A tryptophan on a loop, right beside a lysine, was the landmark of this site on the UPF0248 protein APE_0939 from Aeropyrum pernix. The binder was a 77-residue, four-helix minibinder. Nothing was measured at the bench: all structures and effects on binding were computed.

Target sequence: MGRRRSDIYEAVRRVLNYPLEDRGDYSIVYRHRVEGVGEVLREARLESVARVDKWAVHLVNGDSIPLHRIVEIRGPRGETVWRRGLGWLEDLSSRRRTAD

Starting binder: MSEELEEEIEELEEVLYGDPYFREQVRENPDLSLDELVAIALAEAAKYIDNDPEDYAVMYHAIRRAFARLLAEAAAQ

Predicted starting complex, target first:
């Protein structure tokens, strides 16, 4: 199917709008550069997110994570529910669908 | 440029292309060139460039591509 995948901005906004669900158990996985080491993956729980805009996810502690560094969103069991390049990996209607 | 970096640029470009503020900047500033629009937006994005050349490249290219599309859109009207 030629359907366009959700971008990271829309994906994060959607999960942040799960007010009827336990969105605090979702997390974002992002690339973080450590001088002298290189890049490592880090994880931030959605409960620590104050807001998102076109540039970044802004954490309640004042830190910011640029959107382009985010590589996936994980659900409550640690499962990947969104991945850069693939979009949403689970159909919310209970039927599995894959992008072709 | 790597395939991963290009994918990040393309995703951010689409976010910025749809952004009301980016669209307003083009509409409200008919005298600004592409380079001037890019410079203004990069100044905002600078807070999120952590002395990482990849961050700069993603921000710069995404911003430039988004404004180029918006300017072409405006010129067609």
């Amino acid at each position: 199917m030629g359907r366009r995948r959700s971008d990271i901005y829309e994906a994060v906004r959607r999960v942040l709008n799960y007010p009827l669900e336990d969105r605090g158990d979702y997390s974002i996985v992002y690339r973080h550069r450590v001088e002298g080491v290189g890049e490592v993956l880090r994880e931030a729980r959605l409960e620590s997110v104050a807001r998102v805009d076109k540039w970044a996810v802004h954490l309640v502690n004042g830190d910011s994570i640029p959107l382009h560094r985010i590589v996936e969103i994980r659900g409550p069991r640690g499962e990947t529910v969104w991945r850069r390049g693939l979009g949403w990996l689970e159909d919310l209607s209970s039927r599995r669908r894959t992008a072709d | 440029m790597s395939e991963e970096l290009e994918e990040e640029i393309e995703e951010l470009e689409e976010v910025l292309y749809g952004d009301p503020y980016f669209r307003e900047q083009v509409r409200e500033n008919p005298d600004l060139s592409l380079d001037e629009l890019v410079a203004i937006a990069l100044a905002e994005a600078a807070k999120y460039i952590d002395n990482d050349p990849e961050d700069y490249a993603v921000m710069y290219h995404a911003i430039r591509r988004a404004f180029a599309r918006l300017l072409a859109e405006a010129a067609a009207q």

That tryptophan, target W55, lay against binder L16, F22, A45, Y48, M59 and I63. Acidic binder residues paired with target K54, R31, R33, R69 and R84, while binder E8, D55 and V58 met target H68. Each step was compared with the parent sequence, meaning the best design up to that point, and only an improvement was carried forward.

The first step changed E to S at position 7, E to L at 8, D to E at 19 and A to L at 41. Binder E8 and D19 had formed salt bridges with target R31 and K54, respectively; E7 had grazed target R84 and G85, and A41 target W55. The variant's predicted affinity decreased. L41 now rested on target W55, but both salt bridges were gone, which may have outweighed the added packing.

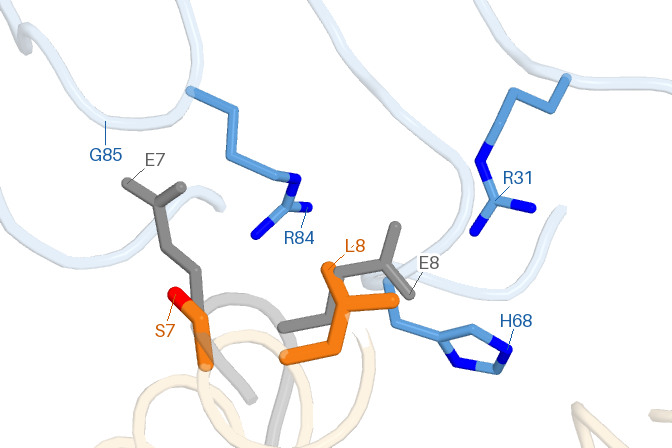
E to L at 8 and E to S at 7, with old side chains gray, new ones orange, and target R31, H68, R84 and G85 blue. These views use one predicted model apiece and draw its polar contacts as dashes; a bond that most other predictions lack is treated as absent in the text.

Next came V to K at position 15, F to K at 22, D to S at 55 and M to S at 59. Binder V15 had touched target D7, Y9 and K54, F22 and M59 had flanked target W55, and D55 had held target H68 and R69. Predicted affinity fell far below that of the parent sequence. No reliable pose emerged, but removing hydrophobic cover while adding lysines near a basic surface was a plausible cause.

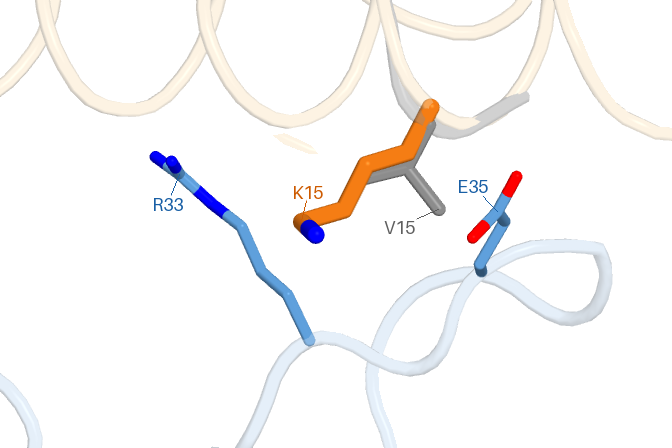
V to K at 15, with the old binder laid onto the new pose and target R33 and E35 drawn.

The third step combined F to M at position 22, A to L at 46, D to N at 52 and V to I at 58. Binder F22 had contacted target K54 and W55, D52 had bridged to target R33 and R69, V58 had met target H68, and A46 had no steady partner. Together, the substitutions seemed not to matter for modelled binding. N52 lost the salt bridges and M22 left target W55, while I58 kept its contact. A new pairing of binder E14 with target R5 may have compensated.

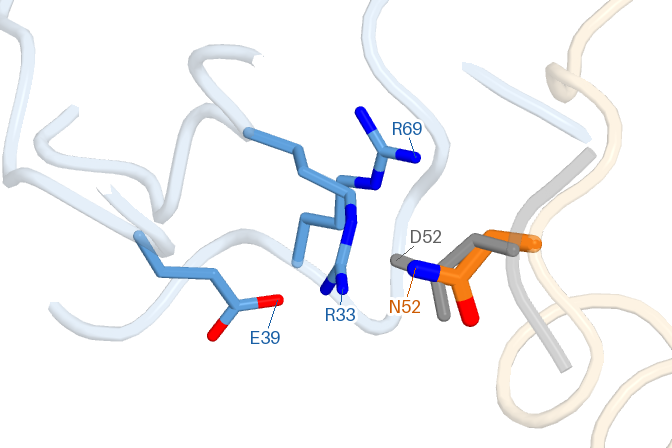
D to N at 52, with target R33, E39 and R69.

The fourth step changed I to S at position 49, which had no lasting contact, and E to D at 54, which had paired with target R31. When this was modelled, the complex was destabilized. The shorter binder D54 paired with target R33 instead, and binder V15 lost its packing against the target. Neither substitution could be blamed individually.

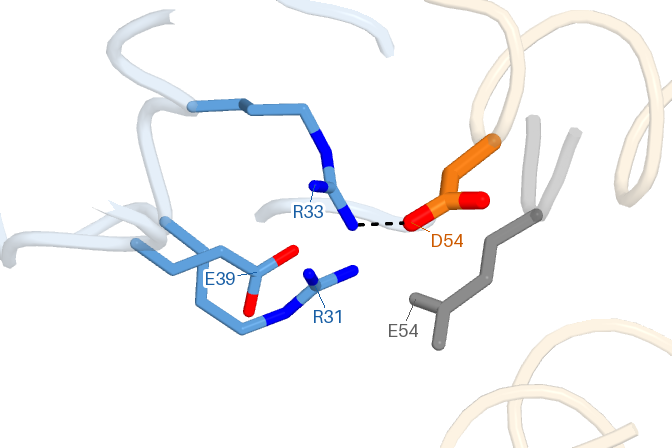
E to D at 54, with target R31, R33 and E39.

V to L at position 58 altered a side chain lying against target H68. It was predicted to weaken binding. Leucine still reached the histidine, but binder V15 lost target Y9 and K54, and binder D19 lost its salt bridge. Since isoleucine had been tolerated in the third step, a beta-branched shape may have seated the binder better.

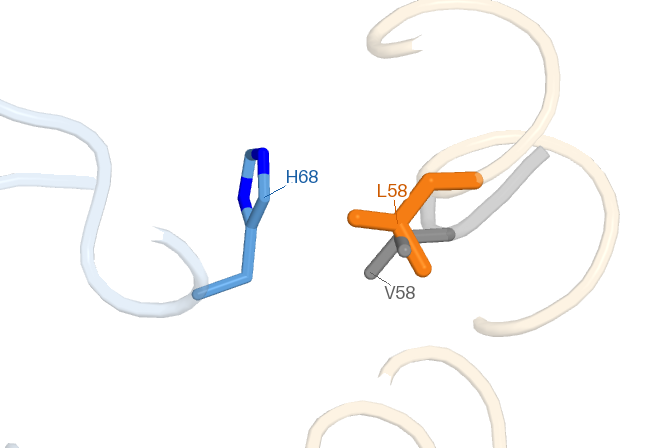
V to L at 58, with target H68.

Y to E at position 21 replaced a tyrosine that had only brushed target K54. The binder's computed hold became tighter, and this variant became the parent sequence. E21 formed a salt bridge with that lysine, the likely source of the gain.

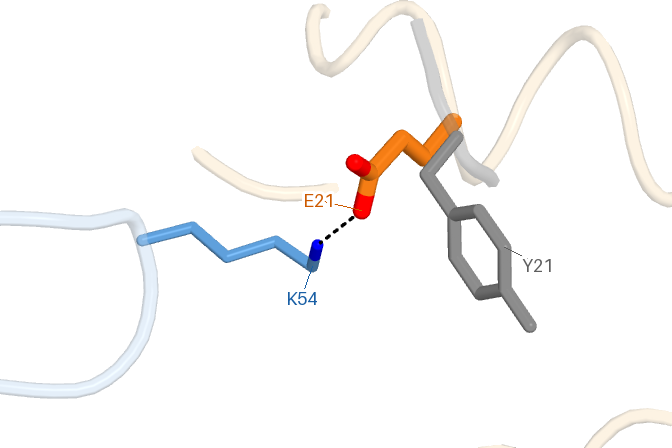
Y to E at 21, with target K54.

D to K at position 19 reversed the charge of another salt-bridge partner of target K54. Predicted affinity dropped. K19 hydrogen-bonded to target Y9 and still lay against the target lysine, but trading an attraction for a like charge probably cost more than the new bond returned.

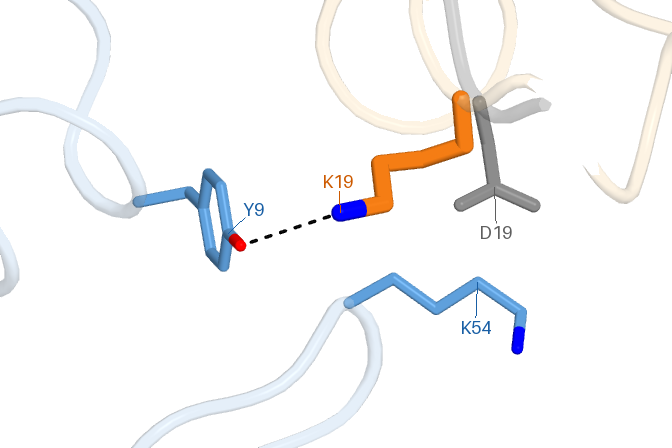
D to K at 19, with target Y9 and K54.

The eighth step made E to Q at position 10, E to I at 21, D to Y at 50 and M to L at 59. Binder E10 and D50 had no steady contacts, E21 had paired with target K54, and M59 had touched target W55 and H68. Expected affinity was greatly diminished. The binder shifted, with Y50 on target P66, L59 keeping only target W55, and the bridge from position 21 gone. Any of these could have contributed.

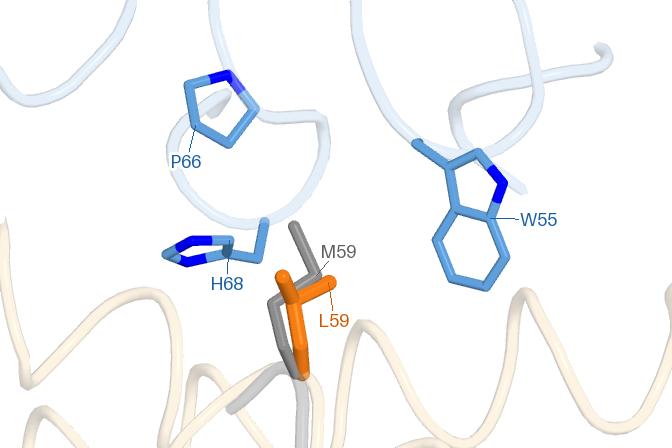
M to L at 59, with target W55, P66 and H68.

Then came E to M at position 44, A to I at 45, D to Q at 55 and V to N at 58. The first two residues had bordered target W55, and the other two target H68, with binder D55 also bridging to target R69. The set seemed to hurt modelled binding badly, and the binder could not be placed with confidence. Crowding at the tryptophan and loss of the acid were both reasonable suspects.

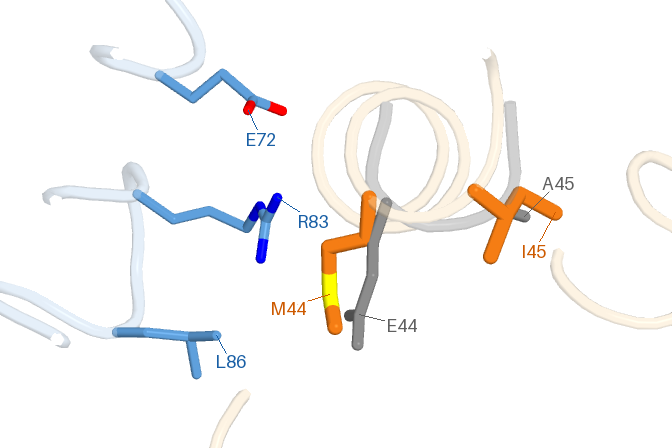
E to M at 44 and A to I at 45, with the old binder laid onto the new pose and target E72, R83 and L86 drawn.

The tenth step changed E to R at position 4, E back to Y at 21, A to L at 46 and E to D at 54. Binder E4 and A46 had no regular partners, E21 had bridged to target K54, and E54 had sat near the like-charged target E39. The modelled complex was stabilized, and all four entered the parent sequence. Binder R4 formed a salt bridge with target E39 despite lying against target R31. Y21 gave up its predecessor's bridge, L46 stayed off the target, and D54 only skimmed target R33. Matching the target's acid with a base plausibly helped, though no variant isolated that substitution.

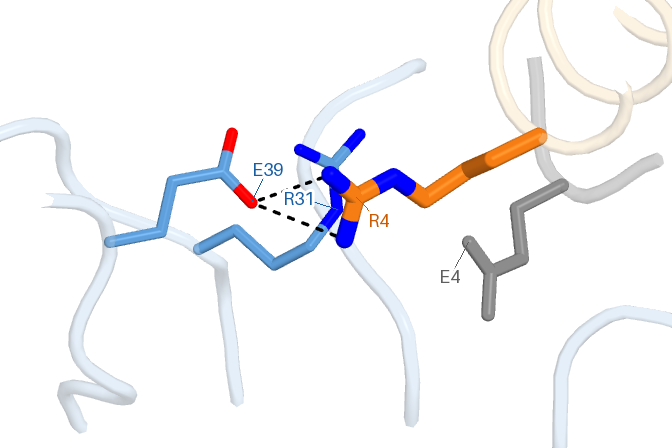
E to R at 4, with target R31 and E39.

L to Y at position 12 enlarged a residue in marginal contact with target K54. It had no appreciable effect on predicted binding, so the parent sequence stayed. Y12 hydrogen-bonded to the backbone of target K54 and leaned on target L67, but binder E8, E11 and V15 each lost some packing, perhaps cancelling the benefit.

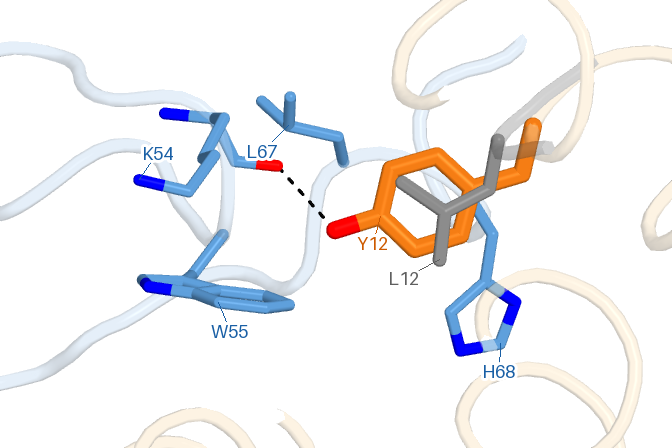
L to Y at 12, with target K54, W55, L67 and H68.

The twelfth step paired L to Y at position 12, again at the fringe of target K54, with R to L at 23, which had no stable target contact. The predicted hold was tighter, and both were kept. Y12 made the same contacts as in the previous step, L23 made none, and binder Y21 settled against target K54. The comparison pointed to L23, at least alongside Y12, though direct contacts did not explain its effect.

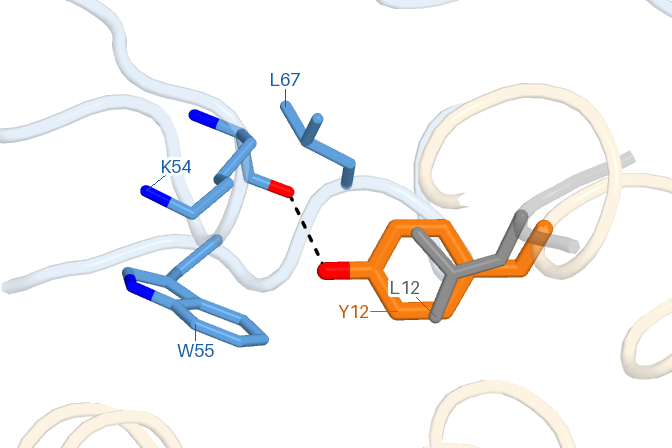
L to Y at 12, with target K54, W55 and L67.

Another step made R to E at position 4, Y to D at 12, D to G at 50 and V to I at 58. Binder R4 had paired with target E39, Y12 had engaged target K54 and L67, V58 had touched target H68, and D50 had no steady partner. Computed affinity decreased sharply. E4 lost the salt bridge, and D12 abandoned the tyrosine's contacts to hydrogen-bond with target H68, which I58 still touched. Those losses probably mattered, and glycine may also have loosened the loop.

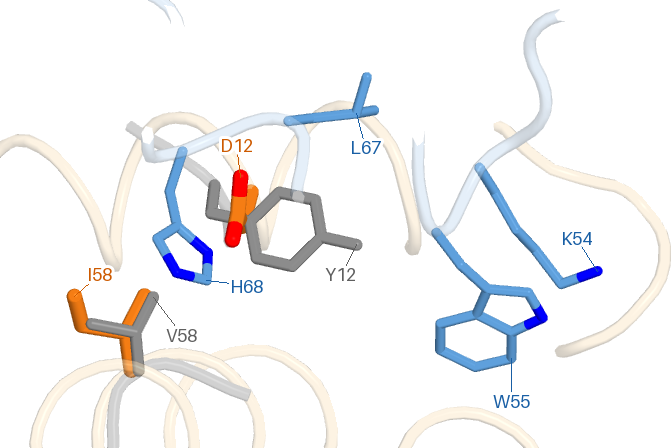
Y to D at 12 and V to I at 58, with target K54, W55, L67 and H68.

F to I at position 22 came with D to Y at 55. Binder F22 had covered target K54 and W55, while D55 had hydrogen-bonded to target H68 and bridged to target R69. Predicted affinity ended up far below that of the parent sequence. The pose moved, I22 lost steady contact, and Y55 lay on target P66 and H68 without either polar link. A bulky, neutral ring was probably a poor replacement for the aspartate, but the lost phenylalanine could have mattered as much.

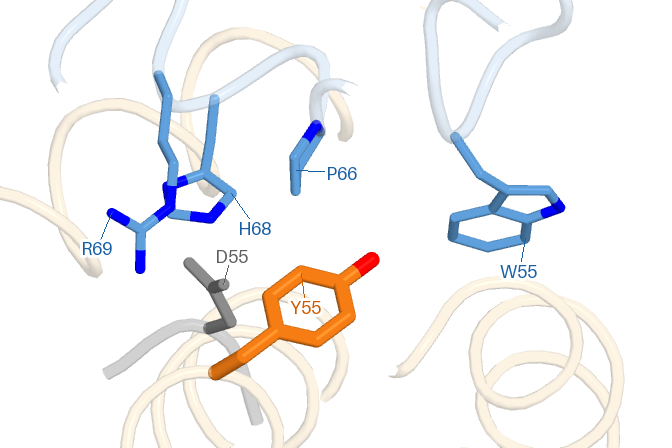
D to Y at 55, with target W55, P66, H68 and R69.

The best design overall came from the twelfth step, with a confidently modelled interface and far better predicted binding than the start. It carried E to R at position 4, L to Y at 12, R to L at 23, A to L at 46 and E to D at 54.

Final binder: MSERLEEEIEEYEEVLYGDPYFLEQVRENPDLSLDELVAIALAEALKYIDNDPDDYAVMYHAIRRAFARLLAEAAAQ

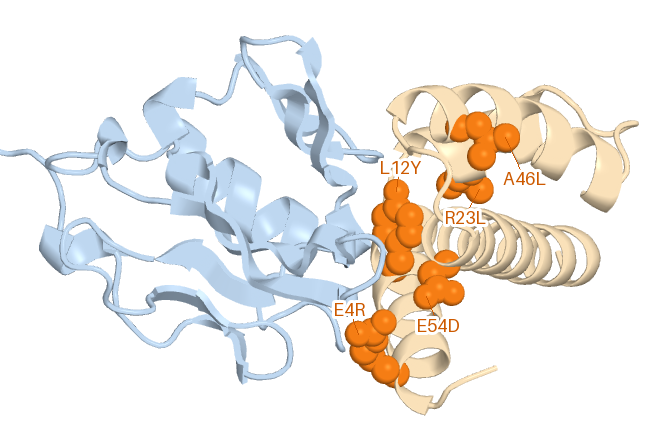
The whole final complex, with the target pale blue, the binder pale orange, and side chains that differ from the start as orange spheres.

Taken together, the predictions favored a largely hydrophobic cradle for target W55, built from binder L16, F22, A45, Y48 and I63. Around it they favored acids facing the target's bases: binder E8 at target R31, E11 at target R84, D19 near target K54, and D55 at target H68 and R69. An acid at binder position 21 also helped, although the best design did without it. That design had arginine at 4 facing target E39, and tyrosine at 12 together with leucine at 23. At binder position 58, valine or possibly isoleucine suited target H68 better than leucine. The predictions argued against a lysine facing target K54, and every variant that replaced binder D55 fared far worse, though always in the company of other substitutions.